The target was a Pseudomonadota HxlR family transcriptional regulator: MTAGQKCPVETTVDVTGGKWKPMIIYRLLDGPRRFGELRRLVGDPSQRSLTMQLRELEADGIVDREVFAEVPPRVEYSLTPFGQTLAPVLIAMRDWGIAFQKRRSQSEACLR

The starting design was a 91-residue minibinder: NNHAELREKQAFAEWLEEQMKDPEVAEAFGDEGARKLRLFIRLIKRLAKRLAEIAAEGASEEALEAAEKTDFDLLHPMLELLDMWDQYEAR

Here is the predicted structure of the unmutated complex.
């Protein structure tokens, strides 16, 4: 690898990887979600951690935050059009995970 | 606009304080909800002070960074209070 060049797979991992970001993106694939709903769907990260993760995804152009000026304010998170193009990536990750889980379960059954 | 966003946060805090006078709302929010609301109000006051200092003394990088950090620190208590209200309302 030449100096200063980054493998595109590494770029994808930098943008979408980590403990929470893949699940955040996955749970936003089918529409906007409010913060509390999203937090519960991704496995209850701390509020500060989820806020930081979402801010990073916003900065990378993957997630939008919309604030509707009412009282109480309504705040919704959604994928940008570009963020939505990650759908096949997340679906492939899910499908591979399903296959891996089945393989592991079959091995455990064989062990008695 | 910083001032419009600040006024919106102030309006939410004042509205929620009024809702908390209802014993059912206060019980649903509990001590944790009350503590979060006090934190939110405290941070709103801090942001207002920092914005007033910027308006009076000019926008140094340090002053802008401090205001931005306070605005970020406001976000998670605001979102938590909104979720607590949403859960109360869904009952």
């Amino acid at each position: 690898m030449t100096a200063g060049q980054k493998c595109p797979v590494e770029t994808t991992v930098d943008v979408t990887g980590g403990k929470w970001k893949p699940m955040i993106i996955y749970r936003l694939l089918d529409g906007p979600r409010r913060f509390g709903e999203l937090r519960r769907l991704v496995g209850d990260p701390s509020q500060r951690s989820l806020t930081m993760q979402l801010r990073e995804l916003e900065a990378d152009g993957i997630v939008d935050r919309e604030v509707f000026a009412e009282v109480p304010p309504r705040v919704e998170y959604s994928l940008t059009p570009f963020g939505q193009t990650l759908a096949p990536v997340l679906i492939a990750m899910r499908d591979w995970g399903i296959a891996f889980q089945k393989r592991r379960s079959q091995s455990e059954a064989c062990l008695r | 606009n910083n001032h419009a966003e600040l006024r919106e946060k102030q309006a939410f805090a004042e509205w929620l304080e009024e809702q908390m006078k209802d014993p059912e709302v206060a019980e649903a929010f509990g001590d944790e909800g009350a503590r979060k609301l006090r934190l939110f109000i405290r941070l709103i006051k801090r942001l207002a002070k920092r914005l007033a200092e910027i308006a009076a003394e000019g926008a140094s990088e340090e002053a802008l960074e401090a205001a931005e950090k306070t605005d970020f620190d406001l976000l998670h208590p605001m979102l938590e209070l909104l979720d607590m209200w949403d859960q109360y309302e869904a009952r």

The site combined exposed target arginines, including R34, R40, R48 and R55, with a nonpolar patch formed by F35, V75 and the loop residues V71, P72 and P73. Binder helix 1 laid F12 and W15 against that loop. Binder helix 4 covered the rest of the site, from F72 beside target R55 to D86 beside target R34.

All structures and binding changes described here were predicted by computation, and none was observed in an experiment. Each trial made a mutation in the template, meaning the best design so far, and was compared with it.

## Trial 1: L64E

L64E was predicted to be neutral, so the template stayed as it was. Neither leucine nor glutamate kept steady contact with the target from this helix 4 position, which probably explains why trading a nonpolar side chain for a charged one mattered so little.

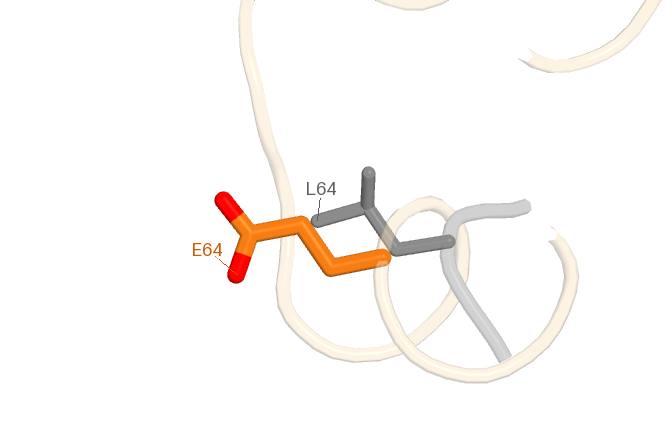
L64E, with the old side chain gray and the new one orange; target residues, blue in close-ups, are too distant to appear here. Dashes in these pictures mark polar contacts in a single prediction; only those that persist from model to model count as bonds in the text.

## Trial 2: D83Q

Computed binding went down with D83Q. In helix 4, the aspartate had rested against target G36 and formed a salt bridge with target R40. Glutamine is longer and uncharged, so it could not preserve that charge pairing. The variant could not be placed reliably on the target, leaving this explanation an inference.

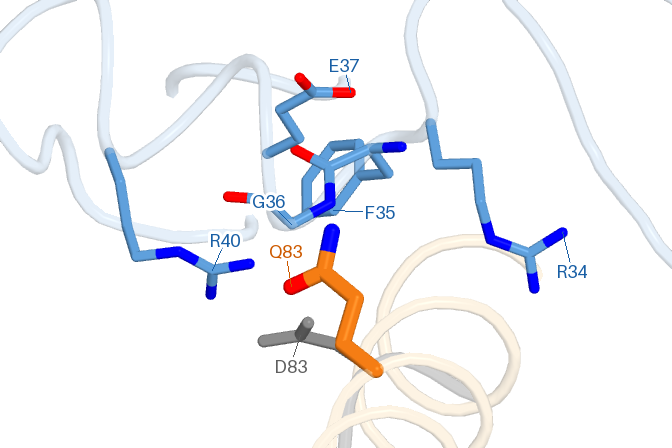
D83Q, overlaid on the template's pose, with target G36, R40 and their neighbours.

## Trial 3: W15L

W15L gave a poorer predicted binder. The helix 1 tryptophan had covered target V71 and P72, and the leucine variant had no dependable pose. A broad aromatic face suits a proline ring, and leucine may have offered too little surface to replace it.

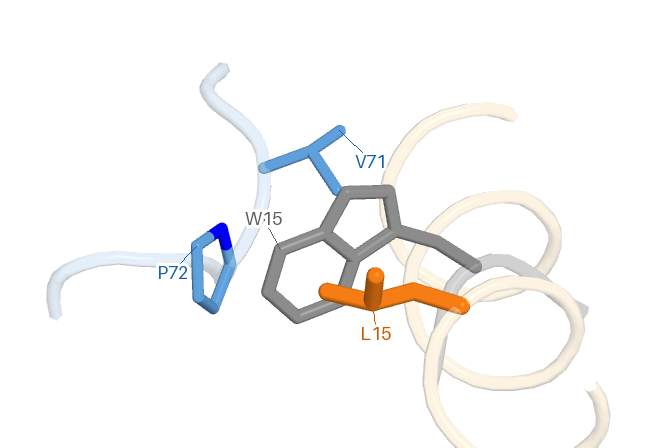
W15L beside target V71 and P72.

## Trial 4: H76Y

The modelled interaction was about as strong after H76Y, which was not retained. Tyrosine kept the histidine's packing against target R48 and T51 and added a hydrogen bond to R48. Further along helix 4, however, binder E80 lost its hydrogen bond to target Q47. The gain and loss may have cancelled.

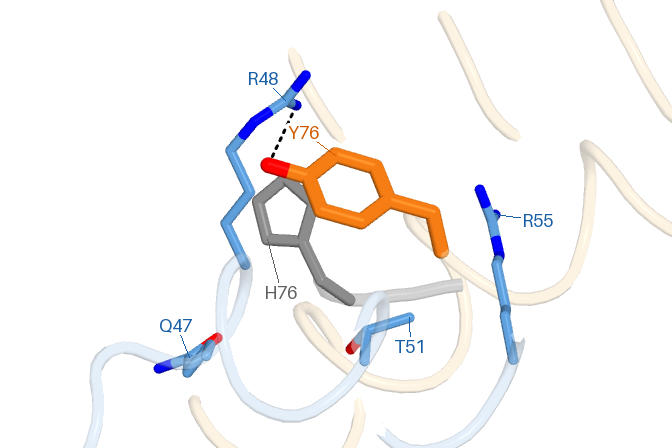
H76Y with target Q47, R48, T51 and R55.

## Trial 5: D83N

D83N was predicted to be harmful. Asparagine closely matches aspartate in size and shape but lacks its charge, making this a cleaner comparison than glutamine. Although the variant's placement was uncertain, the result suggested that the salt bridge to target R40 mattered beyond simply fitting against G36.

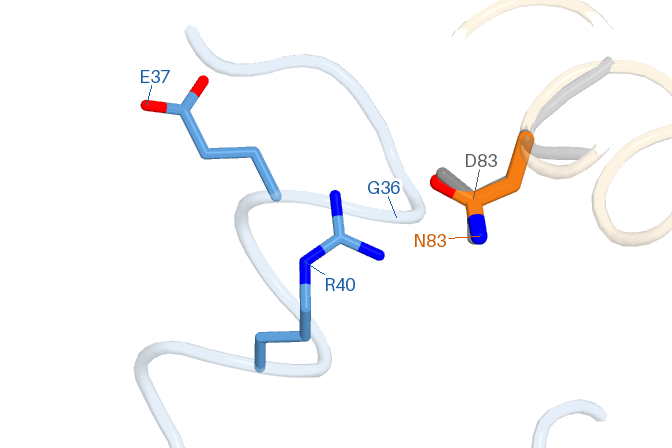
D83N, superimposed on the template's pose, with target G36, E37 and R40.

## Trial 6: D83I

With D83I, the modelled interaction got weaker. Isoleucine put a branched hydrocarbon where the aspartate had met target G36 and R40, offering nothing to balance the arginine's charge. That mismatch was a likely cause, though no trustworthy pose emerged to confirm it.

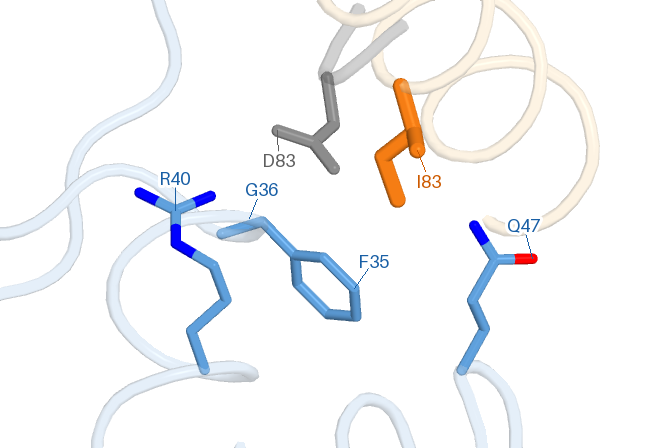
D83I with target F35, G36, R40 and Q47.

## Trial 7: D86N

D86N was predicted to be deleterious. This aspartate, near the end of helix 4, had formed a salt bridge with target R34, and with asparagine the binder's position became uncertain. As at binder position 83, an amide of similar size apparently could not stand in for the acid.

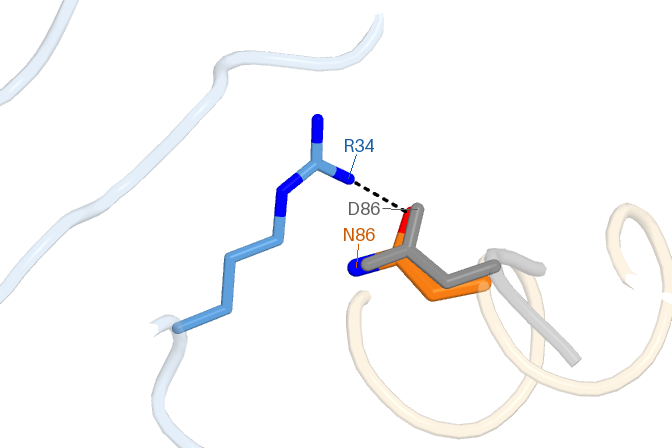
D86N beside target R34.

## Trial 8: E68Q

Computed binding hardly moved with E68Q, and the template was kept. Neither side chain engaged the target steadily from this part of helix 4, although binder E80 lost its hydrogen bond to target Q47. The contrast with binder D83 and D86 suggested that an acid's location mattered more than the overall charge.

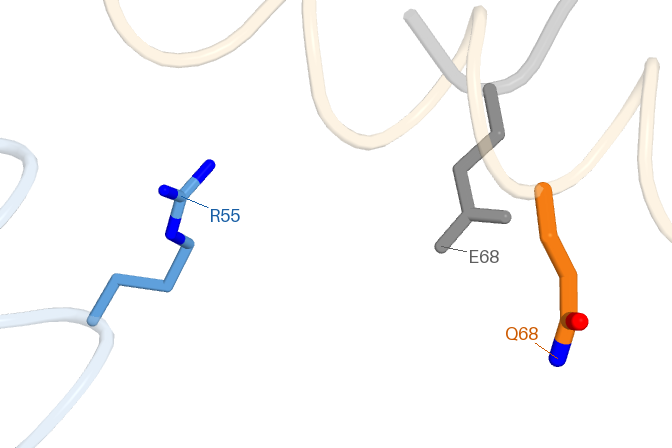
E68Q with target R55.

## Trial 9: L82N

The L82N variant was a poorer predicted binder. Leucine had reached from helix 4 to target P72 and P73, the same prolines contacted by binder F12. Polar asparagine was presumably a poor partner for those nonpolar rings, but the complex was too uncertain for its contacts to be read.

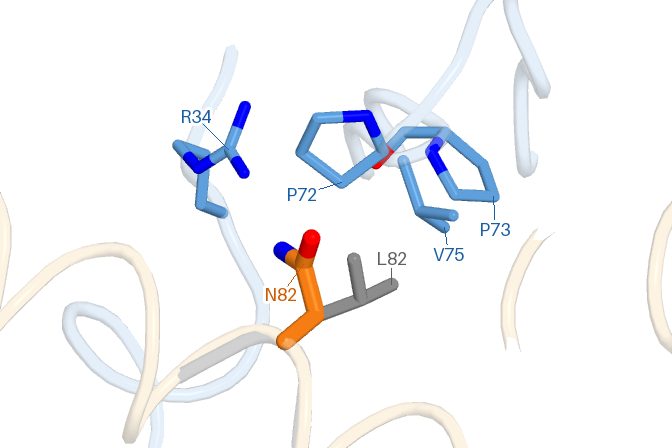
L82N, placed on the template's pose, with target R34, P72, P73 and V75.

## Trial 10: W15M

W15M made the modelled interaction weaker, and no convincing arrangement replaced the tryptophan's packing against target V71 and P72. Methionine, like leucine, is hydrophobic but smaller and not aromatic. Together, these variants implied that hydrophobicity alone was insufficient here.

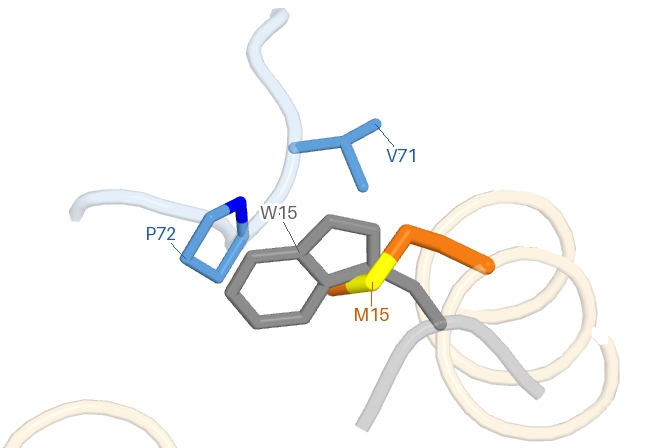
W15M next to target V71 and P72.

## Trial 11: D83Y

Computed binding fell with D83Y. A bulky, neutral ring replaced the small acid beside target G36 and R40, and the binding geometry was left unresolved. Amide, aliphatic and aromatic replacements had now all fared worse, pointing to the lost charge as their common problem. The starting design remained the template.

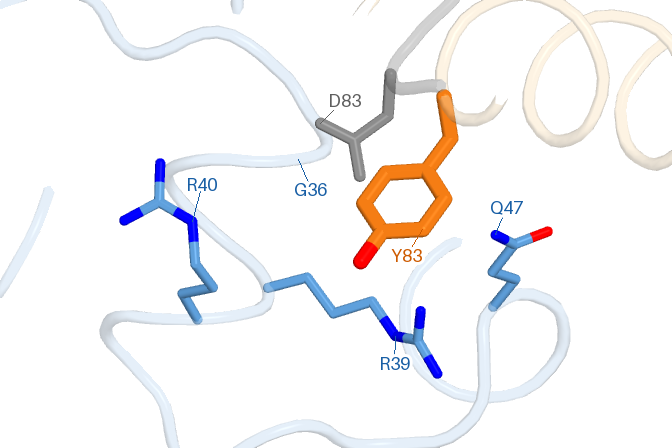
D83Y with target G36, R39, R40 and Q47.

## Trial 12: L75E

L75E was predicted to be beneficial, and this variant became the template. The helix 4 leucine had packed against target T51. Glutamate kept that contact while forming salt bridges with target R55 and R65, and binder F72 gained packing against target R48. Glutamate probably suited the spot because its carbon stem could still pack while its charged tip reached the arginines.

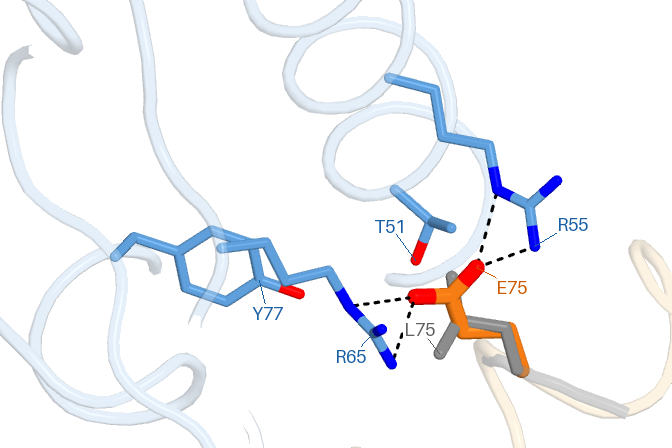
L75E with target T51, R55, R65 and Y77.

## Trial 13: W85K

Computed binding went down sharply with W85K. The helix 4 tryptophan had only grazed target P72. Lysine packed against that proline but brought a positive charge close to target R34. Binder L82 also lost contact with P72, while binder A11 gained contact with target V71. Repulsion and shifted packing may have contributed, as may the loss of tryptophan itself.

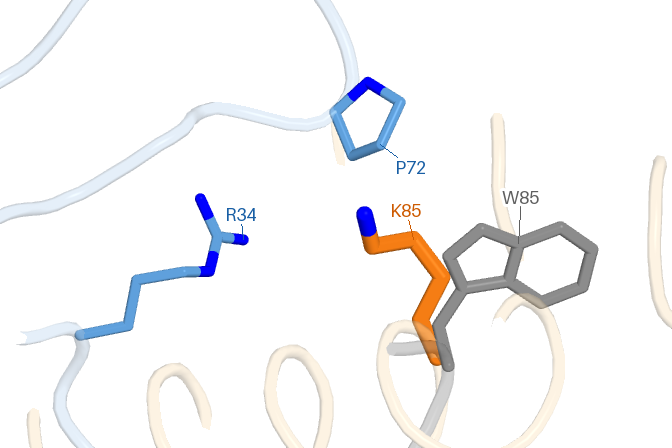
W85K with target R34 and P72.

## Trial 14: W85L

W85L produced a far poorer predicted binder, with no well-defined placement on the target. Leucine is uncharged, so repulsion could not account for both results at this position. Nor did the tryptophan's faint contact with target P72 explain so large a loss. The ring may have supported the binder's own structure.

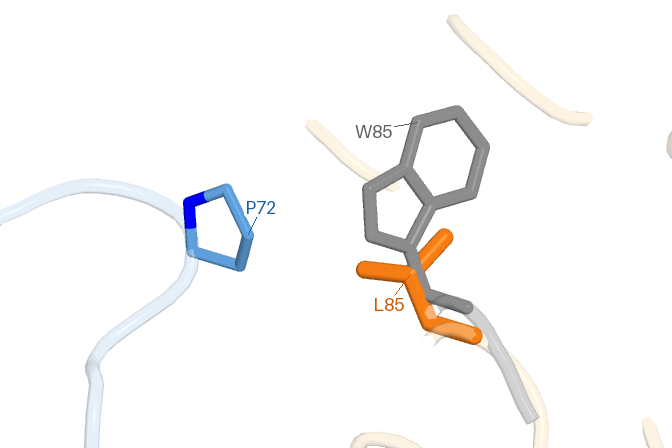
W85L beside target P72.

## Trial 15: H76V

The modelled interaction got much stronger with H76V, which joined L75E in the template. In the preceding template, histidine had touched target Q47 and R48, whereas valine also packed against T51. A compact nonpolar side chain may have let helix 4 sit more snugly on the target helix. The bulkier tyrosine had brought no gain, though it was tried before L75E was present.

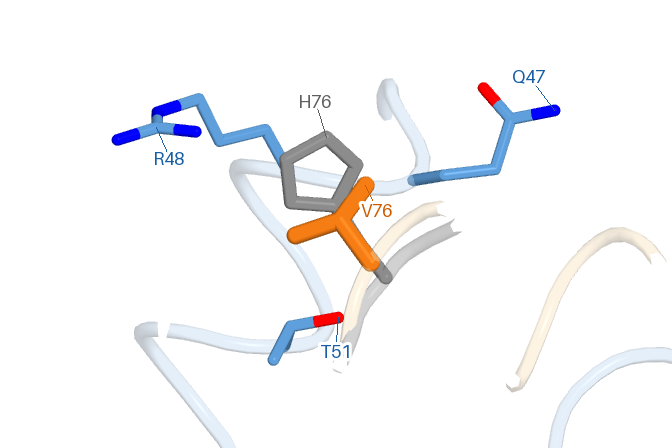
H76V with target Q47, R48 and T51.

## Trial 16: D83Y

Repeated on the L75E+H76V template, D83Y was predicted to be very harmful. This time the contacts could be read: tyrosine still lay against target G36, but the salt bridge to R40 was gone, as was the hydrogen bond from binder E80 to target Q47. Improvements elsewhere had apparently not made the aspartate dispensable.

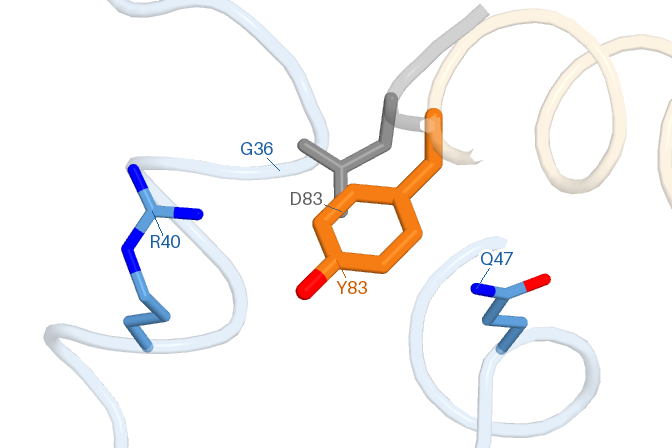
D83Y with target G36, R40 and Q47.

## Trial 17: F72Q

F72Q lowered computed binding. The helix 4 phenylalanine had spread across target R48, T51, M52 and R55. Glutamine packed only against R55, with which it also made a backbone hydrogen bond, and binder D71 lost its salt bridge to that arginine. The new polar contact seemingly could not repay the loss of broad packing and charge pairing.

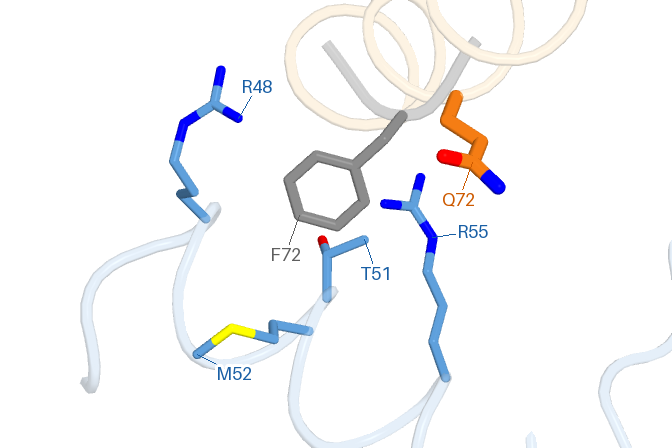
F72Q with target R48, T51, M52 and R55.

## Trial 18: M78F

M78F gave a better predicted binder and was carried forward. Methionine had merely brushed target R65, whereas phenylalanine reached from helix 4 to target P73 and V75, plausibly covering the nonpolar patch more fully.

Other contacts shifted too. In helix 1, binder E5 gained a salt bridge with target R65 and binder E8 met target A69. Less favorably, binder K9 came near the like-charged R65, and binder L82 lost contact with target P72. The gain may have reflected this whole rearrangement.

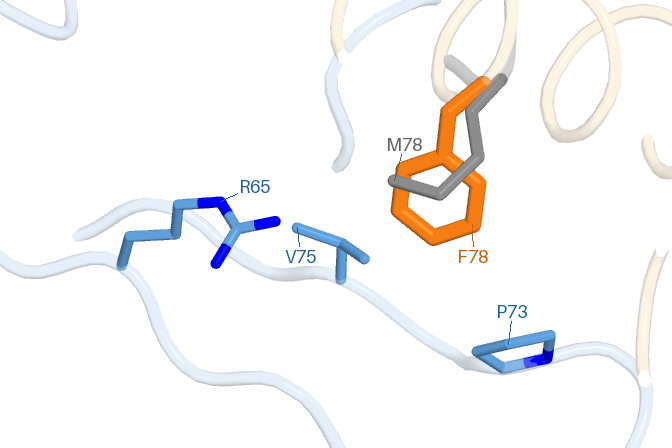
M78F with target R65, P73 and V75.

## Trial 19: D86E

D86E was predicted to be harmless but offered no advantage, so the template kept its aspartate. Glutamate preserved the salt bridge with target R34 despite its extra length. Set beside D86N, this suggested that charge mattered more here than exact reach.

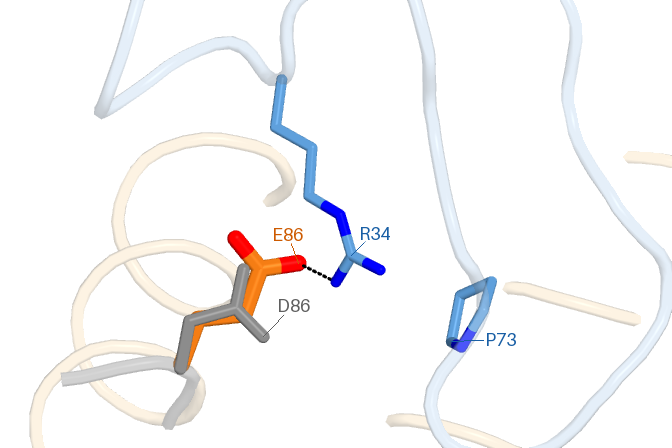
D86E with target R34 and P73.

## The final design

The best design carried L75E+H76V+M78F: NNHAELREKQAFAEWLEEQMKDPEVAEAFGDEGARKLRLFIRLIKRLAKRLAEIAAEGASEEALEAAEKTDFDLEVPFLELLDMWDQYEAR

It was a far better predicted binder than the start, and its interface was modelled with confidence. Binder E75 now paired with target R65, while target R55 paired with binder D71.

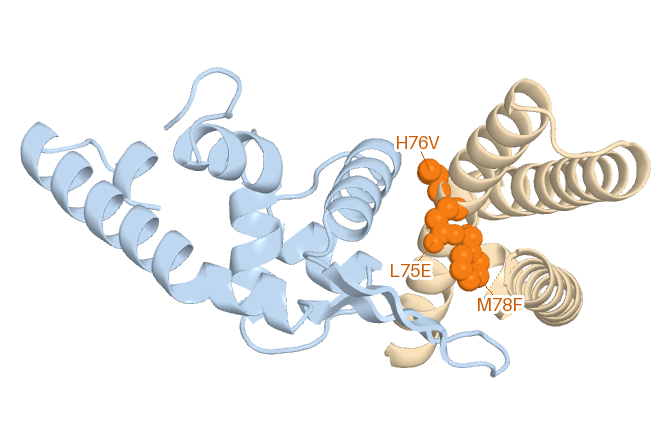
The final complex, with the target pale blue, the binder pale orange and the side chains changed by L75E+H76V+M78F as orange spheres.

## What the predictions favored

The predictions favored acidic side chains along helix 4, facing the target's arginines. The clearest cases were binder D83 against target R40, either acid at binder position 86 against target R34, and binder E75 near target R55 and R65. Binder D71 and D73 also formed salt bridges, but were never varied.

Among these charges, the preferred packing came from a compact valine at binder position 76, phenylalanine at 72 across the target helix, and binder W15, F78 and L82 around the target's proline loop. Binder F12 and L79 also covered the nonpolar patch, though their contributions were untested. Tryptophan was strongly preferred at binder position 85 despite its slight contact, while positions 64 and 68 tolerated the changes tried.

The changes to avoid in the binder were removing the charge at 83 or 86, shrinking W15 or W85, putting a polar amide in place of F72 or L82, and probably placing a positive charge beside target R34.